# Editing an antibody Fv against a Pseudomonas YcgL domain protein

This site on a YcgL domain-containing protein from Pseudomonas poses a mixed chemical problem. It consists mostly of strands, where charged side chains lie among aromatic and aliphatic ones, and a binder must accommodate them all while compensating any polar groups it shields from water.

Target sequence: MYTYHIEYRFNKEPRTYLLELKAPQLAEHEAAMHLLELHLGDAENSLVMPTADSTPEQILEHAERVGLTDIRVVSRSN

Starting Fv: VH: QVQLVQSGAEVKKPGASVKVSCKAFGYTFTSSFLHWVRQAPGQGLEWVGWIHPKIGITRYAQKFQGRVTMTRDTSISTAYMELSRLRSDDTAVYYCARPGPYNHVHLDSWGQGTMVTVSS VL: DIQMTQSPSSVSASVGDRVTIACQASQYIRDYLNWYQQRPGKAPQLLIYAASSLQSGVPSRFSGSGSGTDFTLTINSLQPEDFATYYCQQFAELPLTFGGGTKLEIK

Folding the sequences together gives this model.
Amino acid sequence: MYTYHIEYRFNKEPRTYLLELKAPQLAEHEAAMHLLELHLGDAENSLVMPTADSTPEQILEHAERVGLTDIRVVSRSN
Amino acid sequence: QVQLVQSGAEVKKPGASVKVSCKAFGYTFTSSFLHWVRQAPGQGLEWVGWIHPKIGITRYAQKFQGRVTMTRDTSISTAYMELSRLRSDDTAVYYCARPGPYNHVHLDSWGQGTMVTVSS
Amino acid sequence: DIQMTQSPSSVSASVGDRVTIACQASQYIRDYLNWYQQRPGKAPQLLIYAASSLQSGVPSRFSGSGSGTDFTLTINSLQPEDFATYYCQQFAELPLTFGGGTKLEIK
Repeated sequence: MYTYHIEYRFNKEPRTYLLELKAPQLAEHEAAMHLLELHLGDAENSLVMPTADSTPEQILEHAERVGLTDIRVVSRSN
Repeated sequence: QVQLVQSGAEVKKPGASVKVSCKAFGYTFTSSFLHWVRQAPGQGLEWVGWIHPKIGITRYAQKFQGRVTMTRDTSISTAYMELSRLRSDDTAVYYCARPGPYNHVHLDSWGQGTMVTVSS
Repeated sequence: DIQMTQSPSSVSASVGDRVTIACQASQYIRDYLNWYQQRPGKAPQLLIYAASSLQSGVPSRFSGSGSGTDFTLTINSLQPEDFATYYCQQFAELPLTFGGGTKLEIK
């Protein structure tokens, strides 16, 4: 298991999300998908997830529309 | 305002199980993790685990793995913690707690606690 | 697991004093640390999150500092209602772990 902290802003307020995954790497758009799931229904227009065909850029643009910005992955295992 | 209301005190014998409930008010129950933390008399705080009510994901501290089960009923905004094969060192106040928005692990709302006493 | 060590285990101080409480992590945790206050017979209450961020509704006499492994909670101008036990808690990894507590007693 690998520990990740996803640092981000939600509606401009700084946040972090602790996540354990079996995957040894986590790309920013994959982190954005985890945040979109976490924030599903939390505000505004957050009931729709990106489609399976979405590109990394489209996923990040979707996250931005929901208010998720400045997404940064911090690996924490050591 | 956020409020977490727990079930009443329990007295159990060693080897039994206990199920503590935590009913949530004043927020969308499915939007936050729910944590369980215990405190033995005169002792510090110990994290038991968490459940995410929307997606059903659980994580337990290793010492409770195999003995604890966390569940929820979203229709009544209620979480449950069941601890089995009780022993005397499980005697503690058990709290449910909800994180604030920052990091899902800074526990800004706590239930009143449920005393579980395990005695022969 | 990350062990959290608090010092001192208890402290006595007078109203108006400045009090500091230390917390040390067994591993590097950046600023992934929270502070709680627990009054006798009550559930804990969050004071500080992410090492230095003051929780809404907490008096400004409370402050937190530190990063890495060494952290400090400071209470400026101690008040009678600050008589409590204080816990640090790391969130760098699971399981979440708490310090052993620091009991603040008023002289």

All structures here are predicted, and each binding outcome is computed from them rather than measured. HC and LC denote the binder's heavy and light chains, each numbered sequentially. The reference is the best design so far, initially the starting Fv.

## HC Y102W and LC Y28F

The modeled complex suggests that HC Y102W with LC Y28F greatly loosens binding versus the reference. HC Y102, in CDR-H3, lies against target P14, R15 and T16 and shares a backbone hydrogen bond with T16. LC Y28, in CDR-L1, makes a backbone hydrogen bond to target R76. The candidate has no reliable pose, so although the larger indole may fit poorly, neither edit can be singled out.

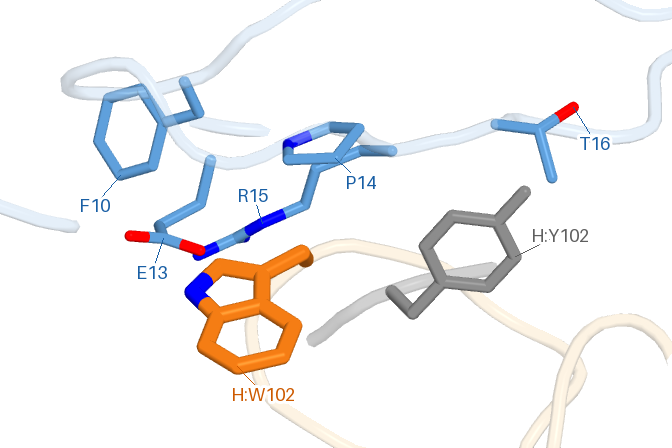
HC Y102W is overlaid on the reference pose near target P14, R15 and T16, with the old side chain gray, the new one orange and target residues blue. In every panel, a dashed line is a polar contact in that particular model; the text counts only contacts that most of the models share.

## HC P101E

HC P101E leaves the Fv a much weaker predicted binder. The CDR-H3 proline rests on target R15 and makes a backbone hydrogen bond to it. Glutamate could in principle pair with that arginine, yet no dependable complex emerges. The proline ring may be needed to shape the loop.

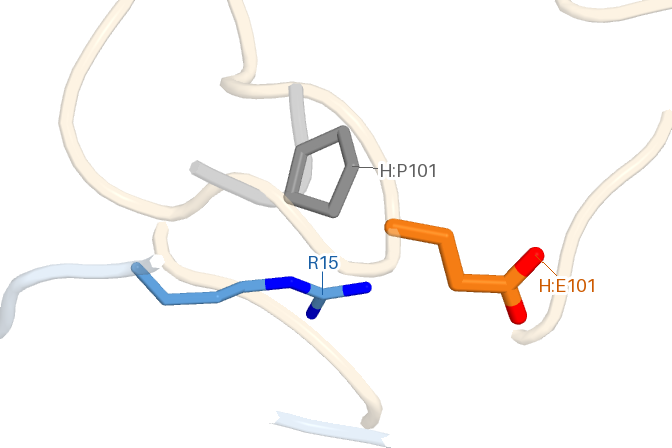
HC P101E is overlaid on the reference pose beside target R15.

## HC H104F and LC Q27E

For HC H104F with LC Q27E, predicted binding is sharply weakened relative to the reference. HC H104 in CDR-H3 contacts target Y17 and L38, while LC Q27 in CDR-L1 only grazes target R76 and N78. One edit removes a ring's hydrogen-bonding capacity and the other adds negative charge, but with the candidate's placement uncertain, contacts cannot show which matters.

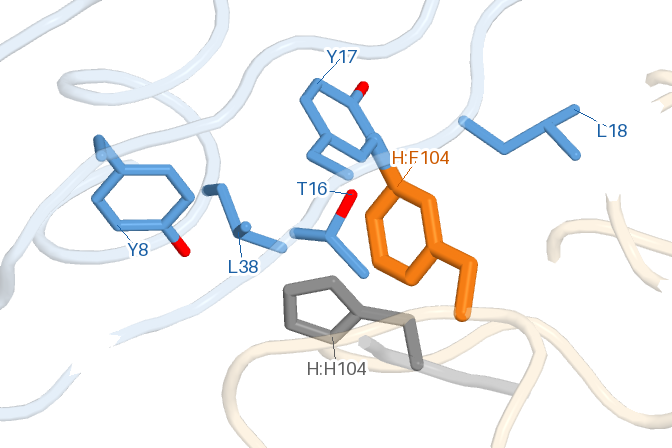
HC H104F is shown with target Y17, L18 and L38.

## HC P101D

For binding, HC P101D is predicted to be strongly detrimental. The proline's contacts with target R15 give way to an unresolved binding mode. Acids of both lengths fare badly, which suggests that the trouble is the lost ring or the added charge rather than reach.

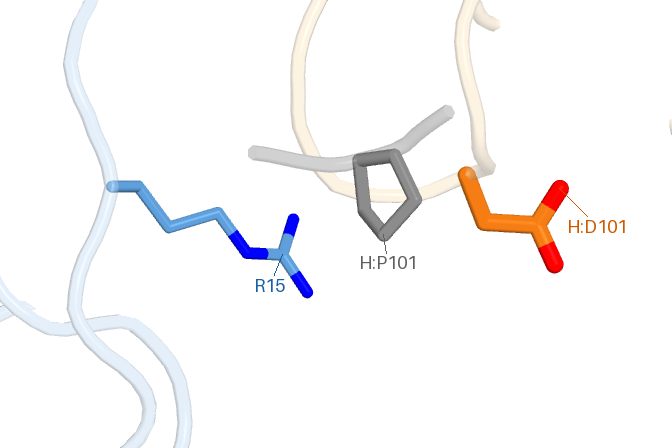
HC P101D is overlaid on the reference pose next to target R15.

## HC Y102E and HC N103L

With HC Y102E and HC N103L, the modeled grip on the target loosens. In the reference, these CDR-H3 neighbors together cover target P14 through T16. Trading an aromatic face for a carboxylate may sacrifice packing, but the edits come together and the new contacts cannot be trusted.

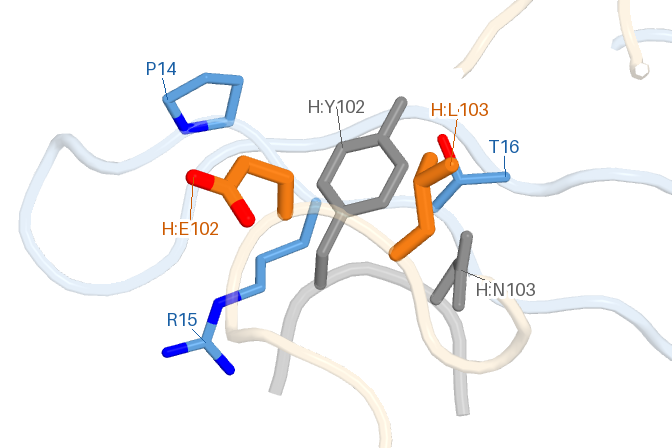
HC Y102E and HC N103L are shown with target P14, R15 and T16.

## HC Y102Q and HC H104N

Judged against the reference, the candidate with HC Y102Q and HC H104N has a firmer predicted hold. HC Q102 keeps the backbone bond to target T16 but packs only against R15, which HC P101 no longer leans on. HC N104 retains target Y17, exchanges L38 for L18, and hydrogen bonds to the L18 backbone. A short amide suits an exposed strand backbone and plausibly outweighs the lost packing, though neither edit is tested alone. Both carry forward into the new reference.

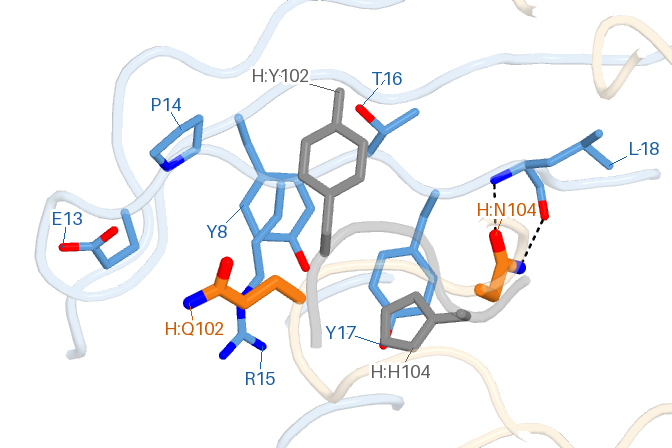
HC Y102Q and HC H104N are shown along target P14 through L18.

## HC Q102K and LC L94V

The model suggests that HC Q102K with LC L94V greatly loosens binding. The lysine leaves target R15 and T16 for H39, D42 and a backbone hydrogen bond to Y8. In CDR-L3, LC L94 spans target L18 and E20, whereas valine reaches only E20. LC F91 gains contact with target T16, and LC D31 approaches the like-charged target E7. These scattered changes suggest a shifted, less favorable fit.

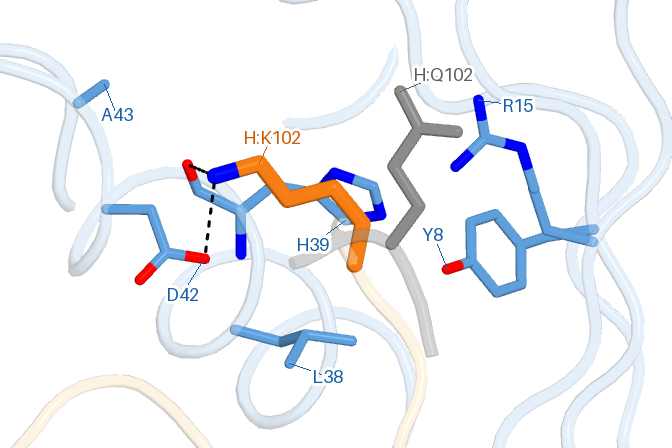
HC Q102K is shown near target Y8, H39 and D42, with the reference binder overlaid on the candidate's pose.

## HC N104D and LC F91H

HC N104D with LC F91H makes the Fv a far weaker binder in the prediction. The aspartate gives up target Y17 and L18 and pairs its backbone with T16, while HC P101 and HC Q102 lose their backbone bonds. LC H91 in CDR-L3 keeps a backbone bond to target H5 but loses the packing there. New HC contacts with target R15, L38 and H39 do not compensate. Aspartate lacks asparagine's side-chain hydrogen-bond donor, a possible cause that this pair does not isolate.

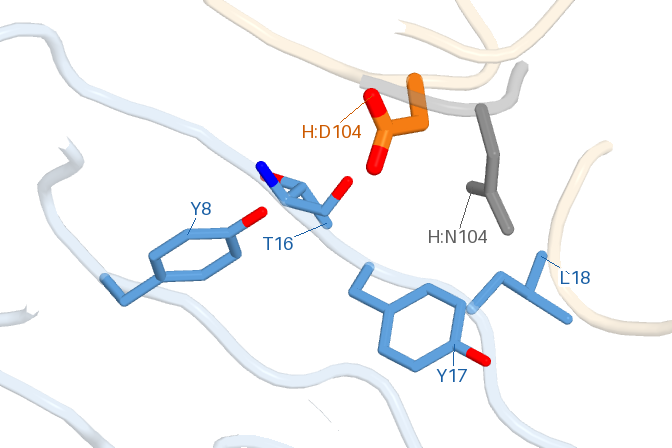
HC N104D is shown with target T16, Y17 and L18.

## LC R30M and LC Y32S

For LC R30M with LC Y32S, computed binding falls far below the reference. In CDR-L1, LC R30 lies against target V74, close to the positive target R72, while LC Y32 contacts target H5 and hydrogen bonds to E7. No credible pose results. Any relief of repulsion by methionine may be outweighed by losing the tyrosine's ring and reach.

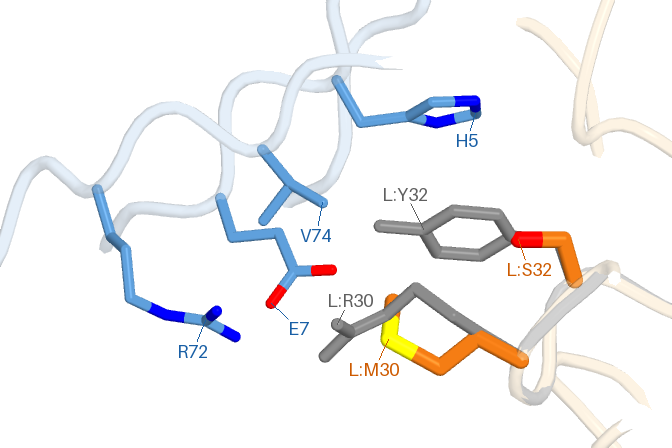
LC R30M and LC Y32S are overlaid on the reference pose near target H5, E7, R72 and V74.

## HC Q102K and HC N103L

HC Q102K with HC N103L is detrimental to predicted binding. Leucine meets target T16 more fully than asparagine does, but lysine only brushes R15 and T16 and loses the backbone pairing. LC Q27 gains a hydrogen bond to target R76 as LC A92 loses its backbone bond to target H5. Both lysine candidates lack the bond between HC 102 and target T16, suggesting that lysine suits this position poorly.

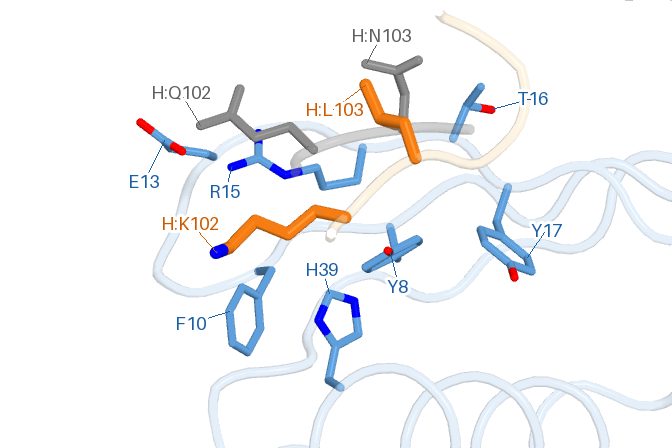
HC Q102K and HC N103L are shown with target R15, T16 and Y17.

## LC L94Q

The predicted grip of the LC L94Q candidate loosens greatly. Like valine, glutamine keeps target E20 but loses L18. This single edit points to the value of a nonpolar side chain long enough to meet the target leucine.

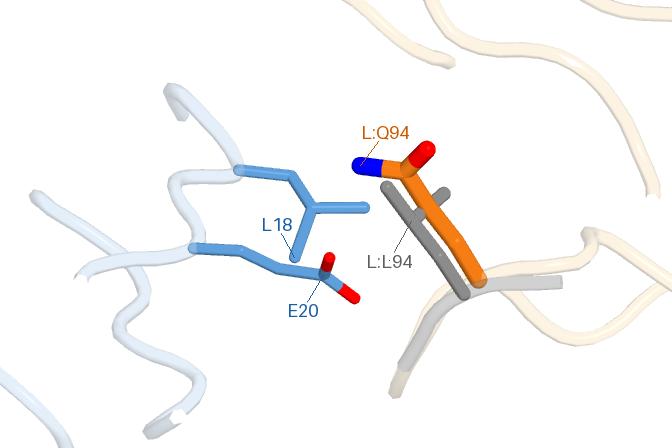
LC L94Q is shown with target L18 and E20.

## HC N103S

Compared with the reference, the HC N103S candidate's modeled hold is firmer. Asparagine only skims target T16 and Y17, whereas serine settles against T16. Leucine also reaches that threonine, so contact alone may not explain the gain; the smaller side chain may let CDR-H3 seat more easily. The edit joins the reference.

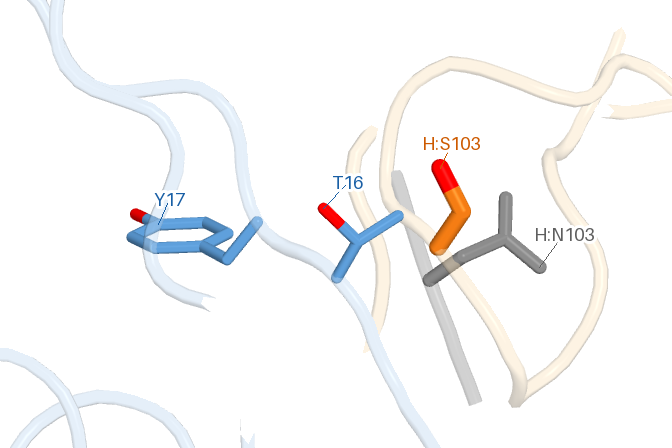
HC N103S is shown with target T16 and Y17.

## LC F91Y

The modeled complex suggests that LC F91Y leaves binding about unchanged. Tyrosine preserves the backbone bond to target H5 without phenylalanine's packing, so that packing appears dispensable here. The reference keeps phenylalanine.

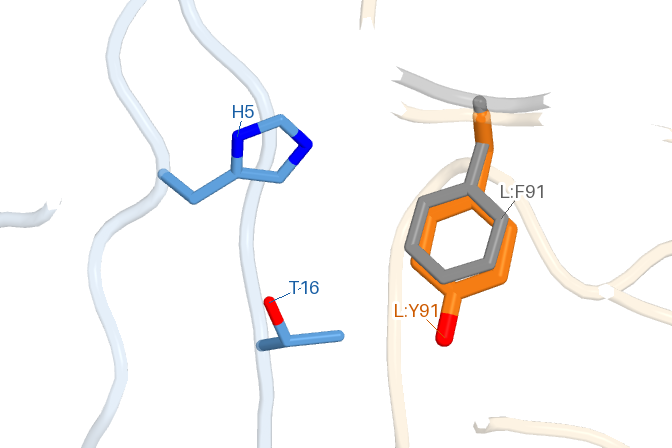
LC F91Y is shown with target H5 and T16.

## LC L94D

LC L94D leaves the Fv a much weaker predicted binder, and it cannot be placed reliably on the target. Aspartate probably both forfeits leucine's nonpolar contact with target L18 and repels target E20.

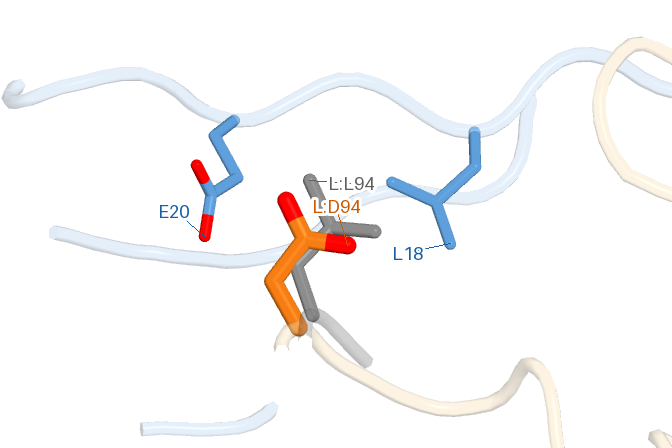
LC L94D is overlaid on the reference pose beside target L18 and E20.

## HC Q102Y and HC H106T

For HC Q102Y with HC H106T, predicted binding improves on the reference. HC Q102 by now offers only its backbone bond to target T16; the restored tyrosine keeps that bond and again covers target P14, R15 and T16. Further along CDR-H3, HC H106 makes a glancing contact with target T16, and threonine makes no persistent one. Recovered aromatic packing is a plausible explanation, though an indirect contribution from threonine remains possible. Both edits are kept.

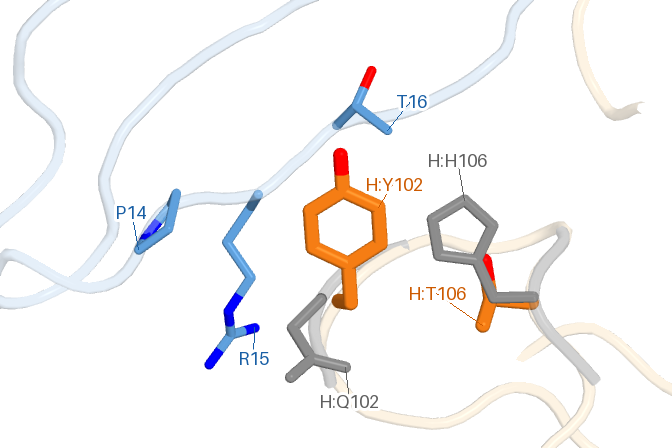
HC Q102Y and HC H106T are shown with target P14, R15 and T16.

## The final design and what the target wants

The best design carries HC N103S, HC H104N and HC H106T, with HC Y102 restored and the LC unchanged. It is predicted to bind far better than the starting Fv, through a confidently modeled interface.

Final Fv: VH: QVQLVQSGAEVKKPGASVKVSCKAFGYTFTSSFLHWVRQAPGQGLEWVGWIHPKIGITRYAQKFQGRVTMTRDTSISTAYMELSRLRSDDTAVYYCARPGPYSNVTLDSWGQGTMVTVSS VL: DIQMTQSPSSVSASVGDRVTIACQASQYIRDYLNWYQQRPGKAPQLLIYAASSLQSGVPSRFSGSGSGTDFTLTINSLQPEDFATYYCQQFAELPLTFGGGTKLEIK

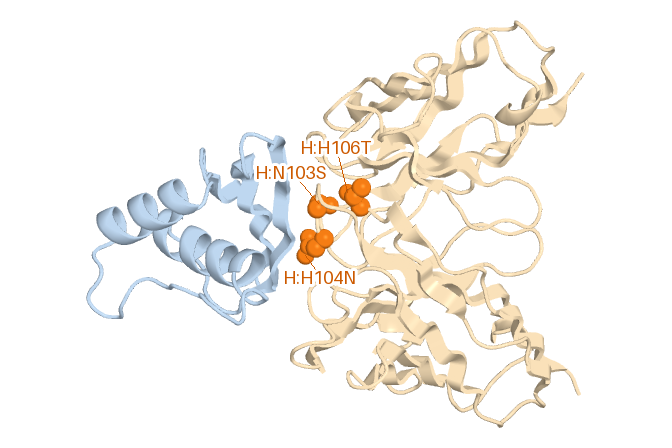
The whole final complex shows the target in pale blue and the binder in pale orange, with HC S103, N104 and T106 as orange spheres.

The predictions favor a CDR-H3 that follows the target strand from P14 to L18, combining backbone hydrogen bonds with close packing. That means proline at HC 101, tyrosine at HC 102 (glutamine is tolerated), a small serine at HC 103 and a neutral amide at HC 104. The preferences at HC 102 and HC 104 rest on paired edits.

On the LC, they favor leucine at 94 against target L18, accept phenylalanine or tyrosine at 91, and tentatively support tyrosine at 32 against target H5 and E7. HC F33 on target Y17 and the salt bridges from HC R59 to target E20 and LC E93 to target R76 also form part of the interface, but are untested.

The predictions argue against acids at HC 101 and polar or charged residues at LC 94. With less certainty, they also disfavor valine at LC 94, tryptophan or a charge at HC 102, and aspartate or phenylalanine at HC 104.